# Editing a minibinder against a Bacillota restriction endonuclease

Target, a restriction endonuclease from Bacillota or one domain of it: MFIPVIDTVLEMNPTEFEKYALQILQNHIKGLNNVKFIHNKVVEAYDGNYQLDGYIEFEVMGVLYKTIVECKHYKYPISREIVQKVYDNLRAIGAQKGIVVSTSNFQSGAIDYAKAHGIALIQMTETEEIFYTRCHYSVVVNHPYVPRNGGEPYIGVMIGRGKDGVGVTCSYLSTLSDALEKFLLPSE

Starting binder, 63 residues: GPTMDYPKDEKEARAFHKEMLAGVRADMKELGSSEEQIAAAHKFLDPVFENVLKILREDAAKQ

In silico complex, binder last:
Amino acid sequence: MFIPVIDTVLEMNPTEFEKYALQILQNHIKGLNNVKFIHNKVVEAYDGNYQLDGYIEFEVMGVLYKTIVECKHYKYPISREIVQKVYDNLRAIGAQKGIVVSTSNFQSGAIDYAKAHGIALIQMTETEEIFYTRCHYSVVVNHPYVPRNGGEPYIGVMIGRGKDGVGVTCSYLSTLSDALEKFLLPSE
Amino acid sequence: GPTMDYPKDEKEARAFHKEMLAGVRADMKELGSSEEQIAAAHKFLDPVFENVLKILREDAAKQ
């Protein structure tokens, strides 16, 4: 019998984290049809090539929507400068929205900037308490756990500001939540 | 999930934290999560909440 090891996100290398993050995002978008999720997308723009950690594309009412994903497997708080780079990439490739997925928390300047520029900030935690016994798997990125309701209880929080720029919004992500779908869709 | 929209100051943040933990527990139970998984999620949310408090304190200091 095989005893799986579930490593924390801290133990993932950056590429493993990128793939894990995209899989989590994909699992939390059920109301959108024909959504493309692309890891390591290269986009040619006027001023050069851009390599994106993740890229999400879908159509609504004949309009193509593009969202870029930046993944930070990083121990330091995410600064405004990191989000600024994401916005610059977003503008260069003609995307409408961005997502930053981080293993660490976000500084207030990053949150303010993201709110102003259509960028969602998602923190995925390191869970130090989930150490399965030693086994033959070293990394369990797509753990074959099937909850009773068919969803995977992933641990992630989308962080932001209120509509008036005051306060701090927190929306935990589960397969019962539509927070990510609402973010991806155009505003009325 | 929590019923409070979002906290705007430290008092609201403490109330929001309690509501968030309870909401996460309820949702995870509906999804069939174990008590160990719920405890892990709550431990994840504690440092997230500490950062929320930090940001709200910074906001108040700018007043």

The site centres on target strands spanning Q123–T125, I155–R161 and V168–Y172, flanked by S108 and L176. The binder meets it with a short strand and two helices. Residues numbered above 100 are the target's, and the others discussed are the binder's.

All structures and outcomes here come from computation rather than measurement. Each candidate is made from, and compared with, the best design so far, called the template.

## L56V

Q: How does the L56V candidate bind compared with the template?

A: It is predicted to bind far more weakly. L56, on the second helix, rests against target G167 and V168. With valine, the binder cannot be placed reliably, suggesting that leucine's reach matters.

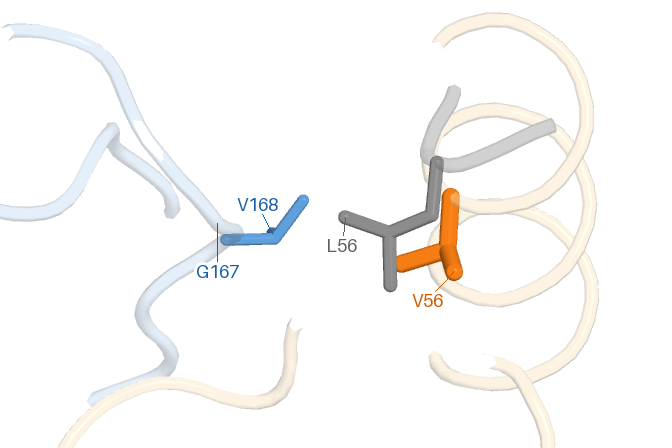
L56V beside target G167 and V168, with the old side chain gray, the new one orange and target residues blue. In every panel, a dashed line is a polar contact in that particular model; the text follows the consensus of the predictions, so the two can differ.

## F16T, Q37V and V52A

Q: Is the candidate with F16T, Q37V and V52A better, worse or the same?

A: Much better, by prediction, and it becomes the template. Position 16 gives up its contact with target C170, V37 finds E129, and the smaller A52 still touches V168. The binder shifts, adding hydrogen bonds from P2 to Y172 and from T3 to S171. Shedding bulk may let it settle against that strand, but this candidate cannot separate the edits.

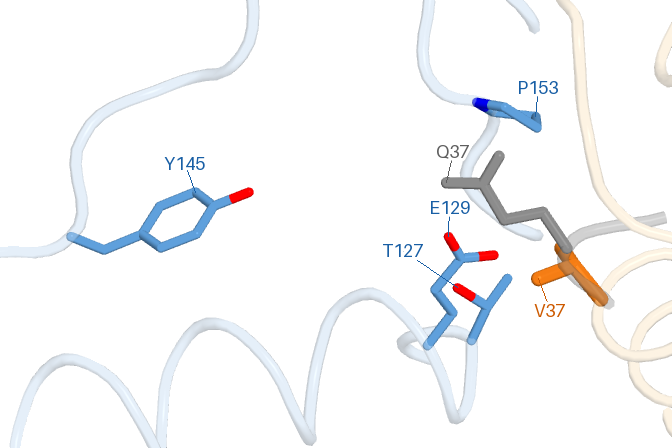
Q37V near target T127, E129, Y145 and P153.

## V24L and L56I

Q: Would V24L with L56I hurt the binder's grip?

A: Yes, predicted binding weakens greatly. Position 24, on the first helix, keeps its contact with target Y172, but I56 loses G167 and only grazes V168. Like valine, isoleucine branches close to the backbone and may fit poorly here, although V24L could contribute.

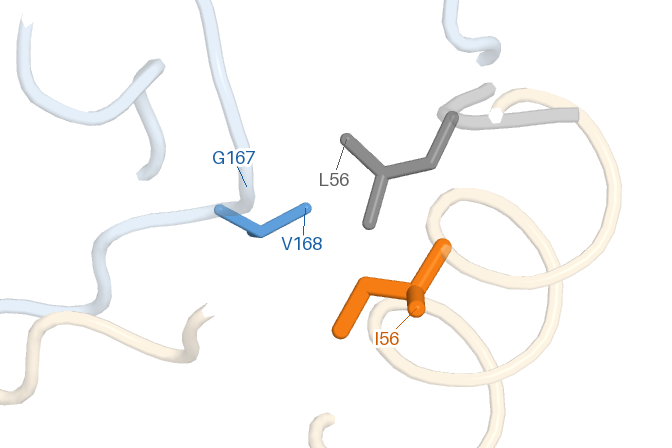
L56I beside target G167 and V168.

## D27Y, M28K and F44M

Q: How does the candidate with D27Y, M28K and F44M compare in affinity?

A: Its predicted affinity falls far short. F44 spreads across target Q123–T125, G156 and V157, whereas methionine just brushes T125 and E126. The binder moves, and E30 and L31 leave L176. Y27 adds a hydrogen bond to E152, and K28 trades Y172 for a salt bridge with E128, but these probably cannot replace the ring's broad packing.

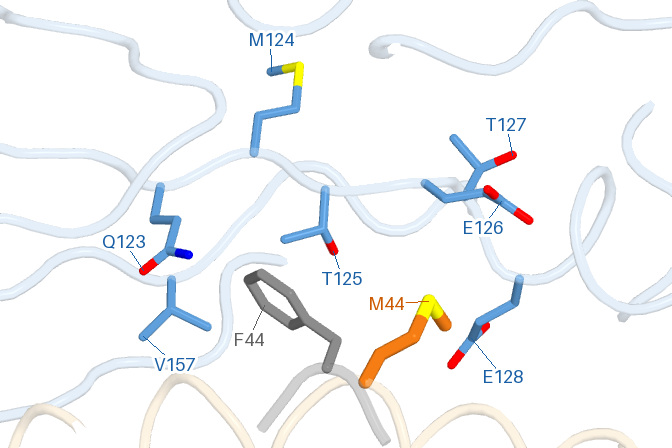
F44M near target Q123–E128 and V157.

## D27V, E30K and A41L

Q: Do D27V, E30K and A41L compromise binding?

A: Yes, severely in the prediction. D27 hydrogen-bonds to target S174 and touches Y172, and both D27 and E30 lean on L176. In the shifted complex, none of the new side chains holds a lasting contact. Losing this first-helix attachment may explain the drop, as may the bulk of L41.

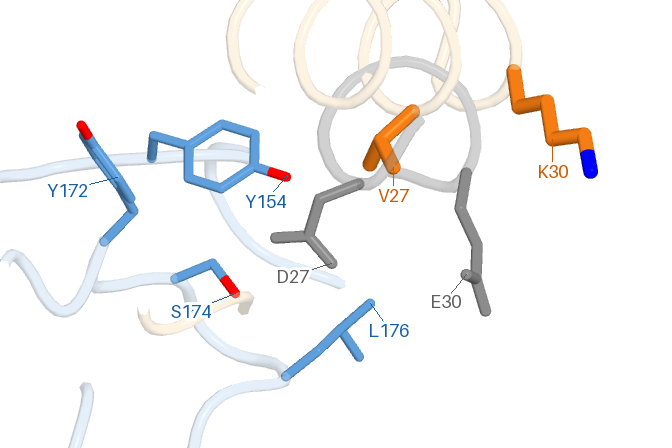
D27V and E30K near target Y154, Y172, S174 and L176.

## N51F and I55W

Q: How does the candidate with N51F and I55W bind relative to the template?

A: Modelled binding is much weaker. N51 touches target N105 and hydrogen-bonds to the F106 backbone, while I55 lies against S108 and V168. Phenylalanine cannot make that bond. The binder repositions, with F51 on R134 and I159 and W55 on I159–R161 and V168, while F44 loses Q123 and M124. The rings may be too large for the original arrangement.

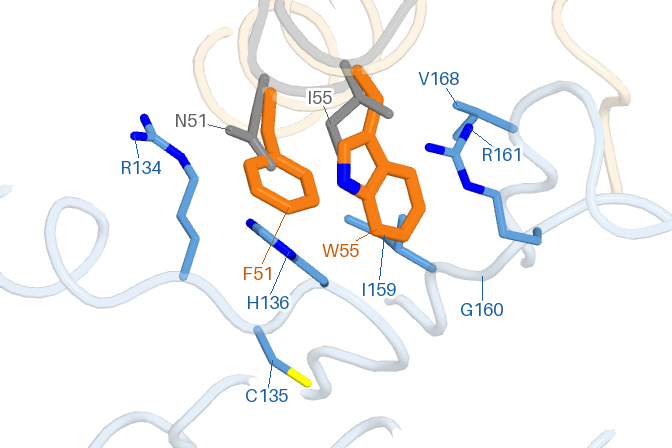
I55W and N51F near target R134, I159, R161 and V168, with the old binder laid onto the new pose.

## Y6R

Q: Is the Y6R candidate better, worse or the same?

A: Far worse, by prediction. Y6, on the binder's strand, pairs its backbone with target V168 and packs against V168 and C170. Arginine leaves the binder's position uncertain. A flexible, charged chain probably substitutes poorly for a ring on this nonpolar patch.

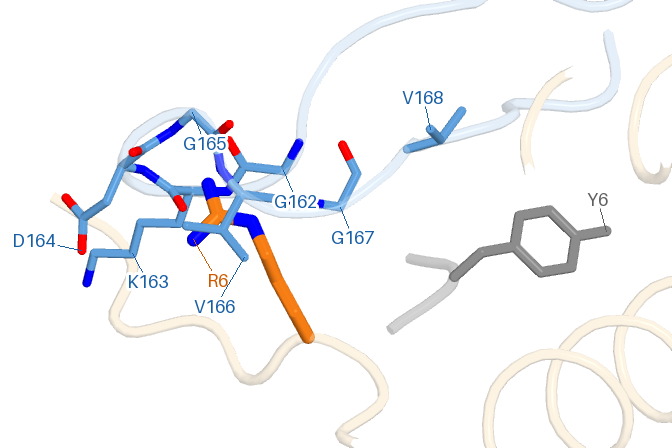
Y6R near target G162–V168, with the variant laid onto the earlier design's pose.

## V24I and A52S

Q: Would V24I with A52S hurt the grip?

A: Yes, predicted binding weakens. Position 24 still meets target Y172, and position 52 still meets V168, so the contacts do not explain the loss. A hydroxyl beside nonpolar V168, or extra bulk at 24, could be responsible.

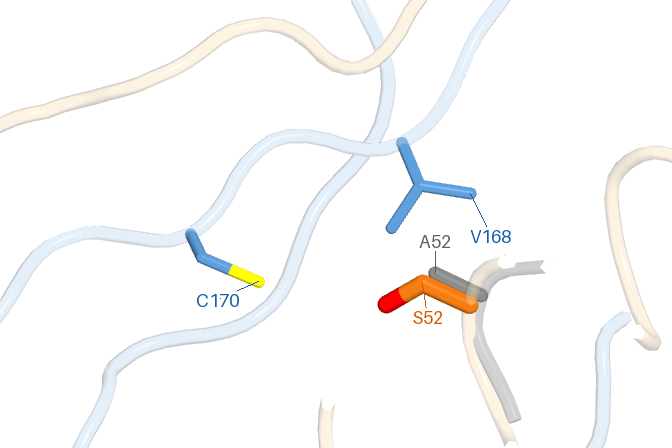
A52S beside target V168 and C170.

## Y6S and E50F

Q: How does the candidate with Y6S and E50F compare in affinity?

A: It falls well short in predicted affinity. S6 hydrogen-bonds to the target V166 backbone but loses tyrosine's contacts with V168 and C170. Neighbouring D5 and K8 also let go of T169 and V166. Position 50 has no lasting contact either way, so the missing ring is the likelier cause, consistent with Y6R.

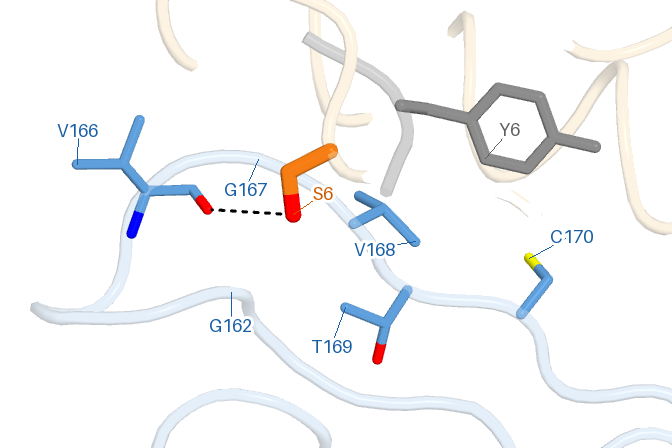
Y6S near target G162 and V166–C170.

## M20I

Q: Does M20I compromise binding?

A: Yes, the predicted loss is large. M20 reaches from the first helix to target C170 and Y172, while isoleucine holds neither. Both are hydrophobic, so methionine's length and flexibility appear to be what counts.

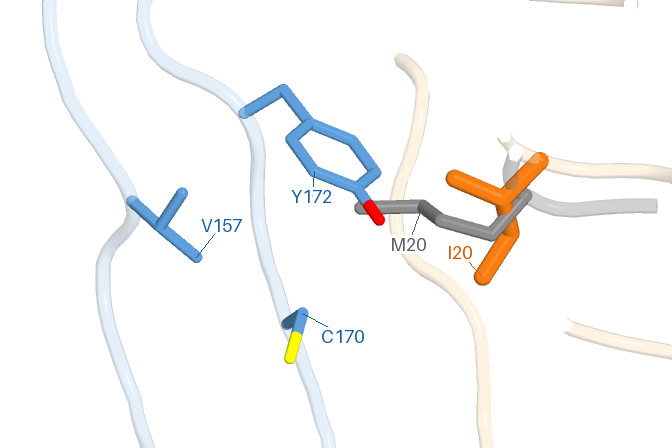
M20I near target V157, C170 and Y172.

## V37Q

Q: How does the V37Q candidate bind compared with the template?

A: It is predicted to bind more tightly and becomes the template. V37 packs against target E129, while the restored glutamine only skims E129 and E152. The contacts offer little explanation, though a polar side chain may suit these acidic neighbours. The reversal suggests that the earlier gain came from F16T, V52A or both.

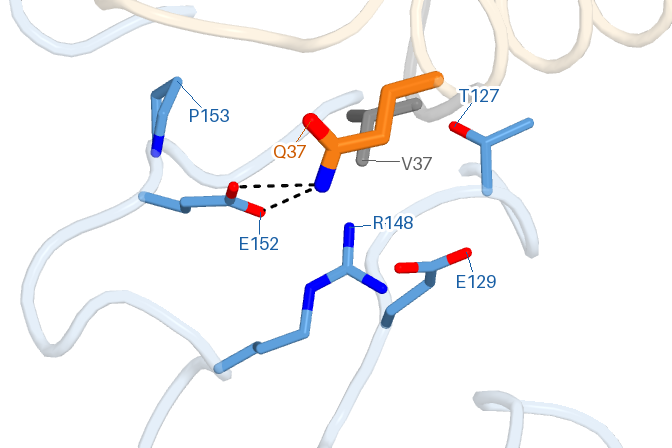
V37Q near target T127, E129, R148, E152 and P153.

## L56F and D59E

Q: Is the candidate with L56F and D59E better, worse or the same?

A: Much worse, as modelled. E59 preserves the salt bridge with target R161, but F56 loses G167 and V168, and nearby E58 loses its hydrogen bond to S108. Position 56 is the likelier cause, apparently needing leucine's shape as well as its hydrophobicity.

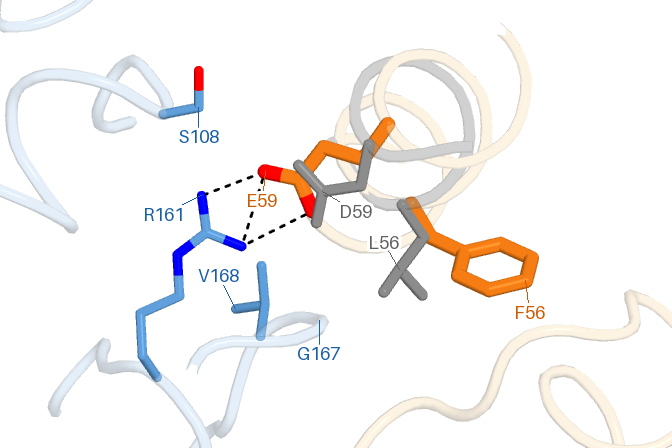
D59E and L56F near target S108, R161, G167 and V168.

## G1H, T3L and L31S

Q: Would G1H, T3L and L31S hurt the grip?

A: Yes, the expected grip is far weaker. H1 gains packing against target L176, but L3 cannot keep threonine's hydrogen bond to S171. S31 leaves L176 and just grazes G151, while D27 and E30 also lose L176. Either the lost bond or the reduced packing could be to blame.

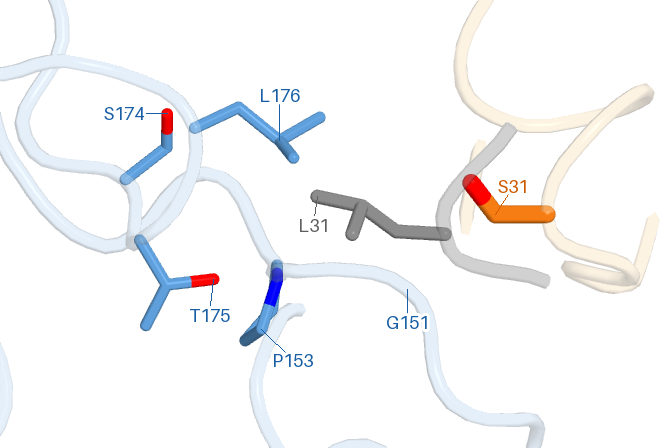
L31S near target G151, P153 and S174–L176.

## M28Q and P47G

Q: How does the candidate with M28Q and P47G compare in affinity?

A: It outperforms the template in predicted affinity and replaces it. M28 hardly reaches target Y172, whereas Q28 packs against it and hydrogen-bonds to E152. G1 and D27 gain hydrogen bonds to S174, although D27 leaves L176 and nears the like-charged E152. Position 47 has no lasting contact either way, but removing proline may relax the second helix, so neither edit earns sole credit.

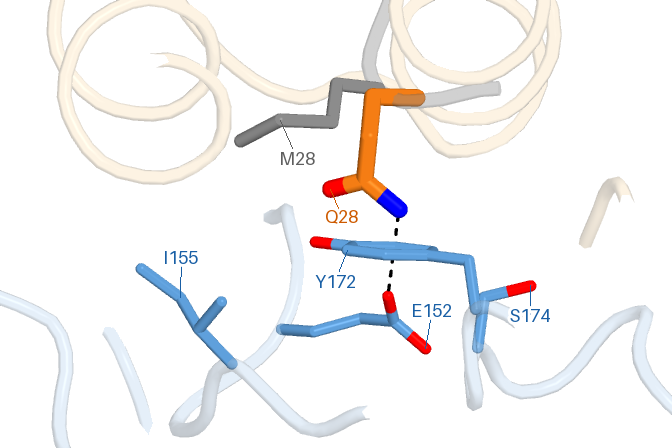
M28Q near target E152, I155, Y172 and S174.

## A41L

Q: Does A41L compromise binding?

A: Yes, predicted binding drops sharply. A41, on the second helix, fits against target I155 and Y172. Leucine keeps Y172 but swaps I155 for Y154, and the hydrogen bonds from Q28 to E152 and G1 to S174 disappear. Q28 bonds to Y172 instead. The larger side chain probably disturbs a close fit.

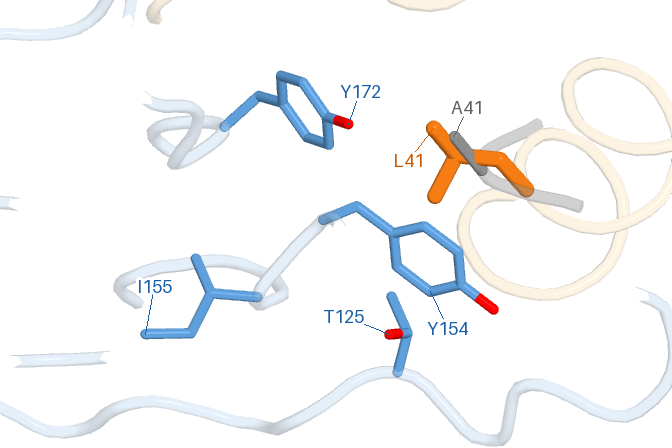
A41L near target T125, Y154, I155 and Y172.

## D5L, I55F and D59W

Q: How does the candidate with D5L, I55F and D59W bind relative to the template?

A: It is expected to bind far more weakly. In the template, D5 touches target T169, I55 meets S108 and V168, and D59 pairs with R161. The candidate has no dependable placement, so its contacts are unknown. Tryptophan cannot form the salt bridge, and a ring at 55 may again crowd the site.

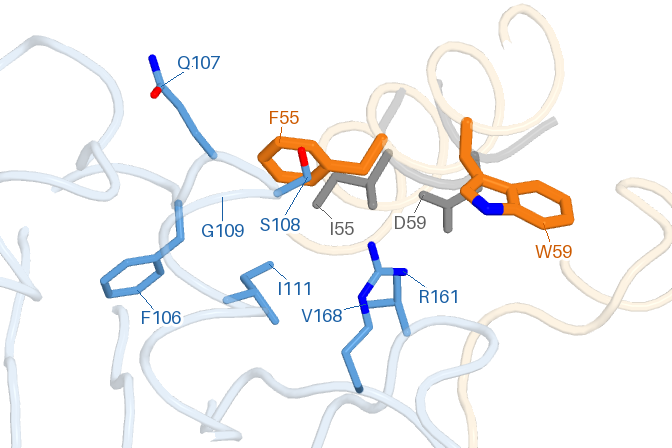
I55F and D59W near target F106–G109, R161 and V168, with the variant laid onto the earlier design's pose.

## K8F, V24I and F44Y

Q: Is the candidate with K8F, V24I and F44Y better, worse or the same?

A: Far worse, by prediction. K8 normally touches target V166, V24 meets Y172, and F44 covers Q123–T125 and I155–V157. No trustworthy arrangement emerges for the candidate. Tyrosine's hydroxyl may fit poorly in the F44 patch, but the other edits could also be responsible.

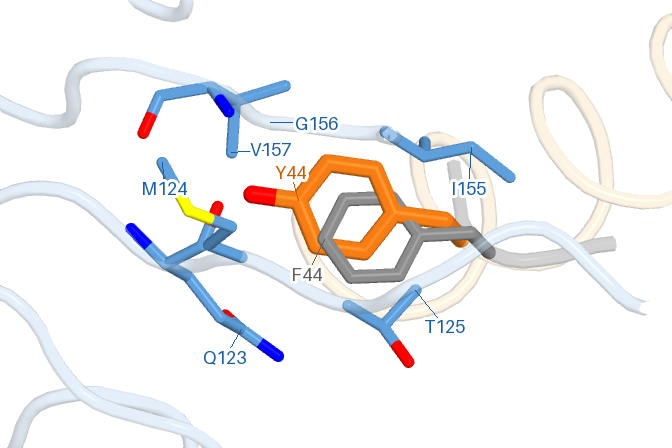
F44Y near target Q123–T125 and I155–V157, with the variant laid onto the earlier design's pose.

## The best design

The best design carries F16T, M28Q, P47G and V52A, with glutamine restored at 37. Its interface is modelled with confidence, and its predicted binding is far better than the starting binder's.

Final sequence: GPTMDYPKDEKEARATHKEMLAGVRADQKELGSSEEQIAAAHKFLDGVFENALKILREDAAKQ

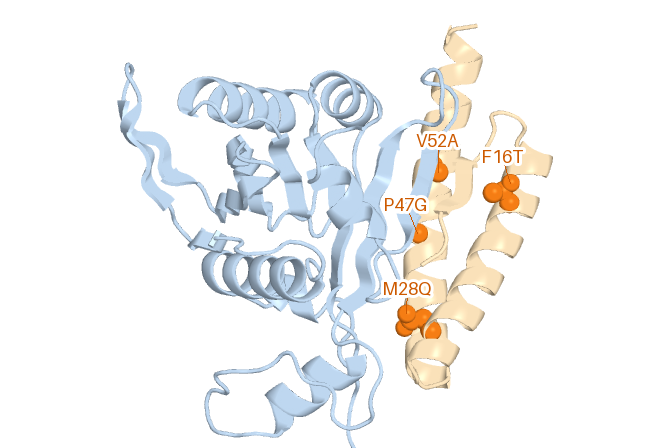
The final complex, with the target pale blue, the binder pale orange and side chains that differ from the start as orange spheres.

## What this target wants

The predictions favor a binder whose backbone at positions 2, 4 and 6 pairs with target Y172, C170 and V168. Around that pairing they favor specific nonpolar shapes: aromatic Y6, long M20, small A41 and leucine at 56. Single edits support each of these. Combined edits point, less firmly, to phenylalanine at 44 across Q123–T125 and I155–V157, valine at 24, leucine at 31 against L176, alanine at 52 and isoleucine at 55.

At the edges, the predictions favor polar partners: T3 for S171, D27 for S174, Q28 for E152, Q37 for the G150 backbone, N51 for the F106 backbone and an acid at 59 for R161. Of these, only Q37 is tested alone. They argue against extra bulk at 41, rings at 51 and 55, and replacing M20 or L56 with residues branched near the backbone, however conservative those edits look.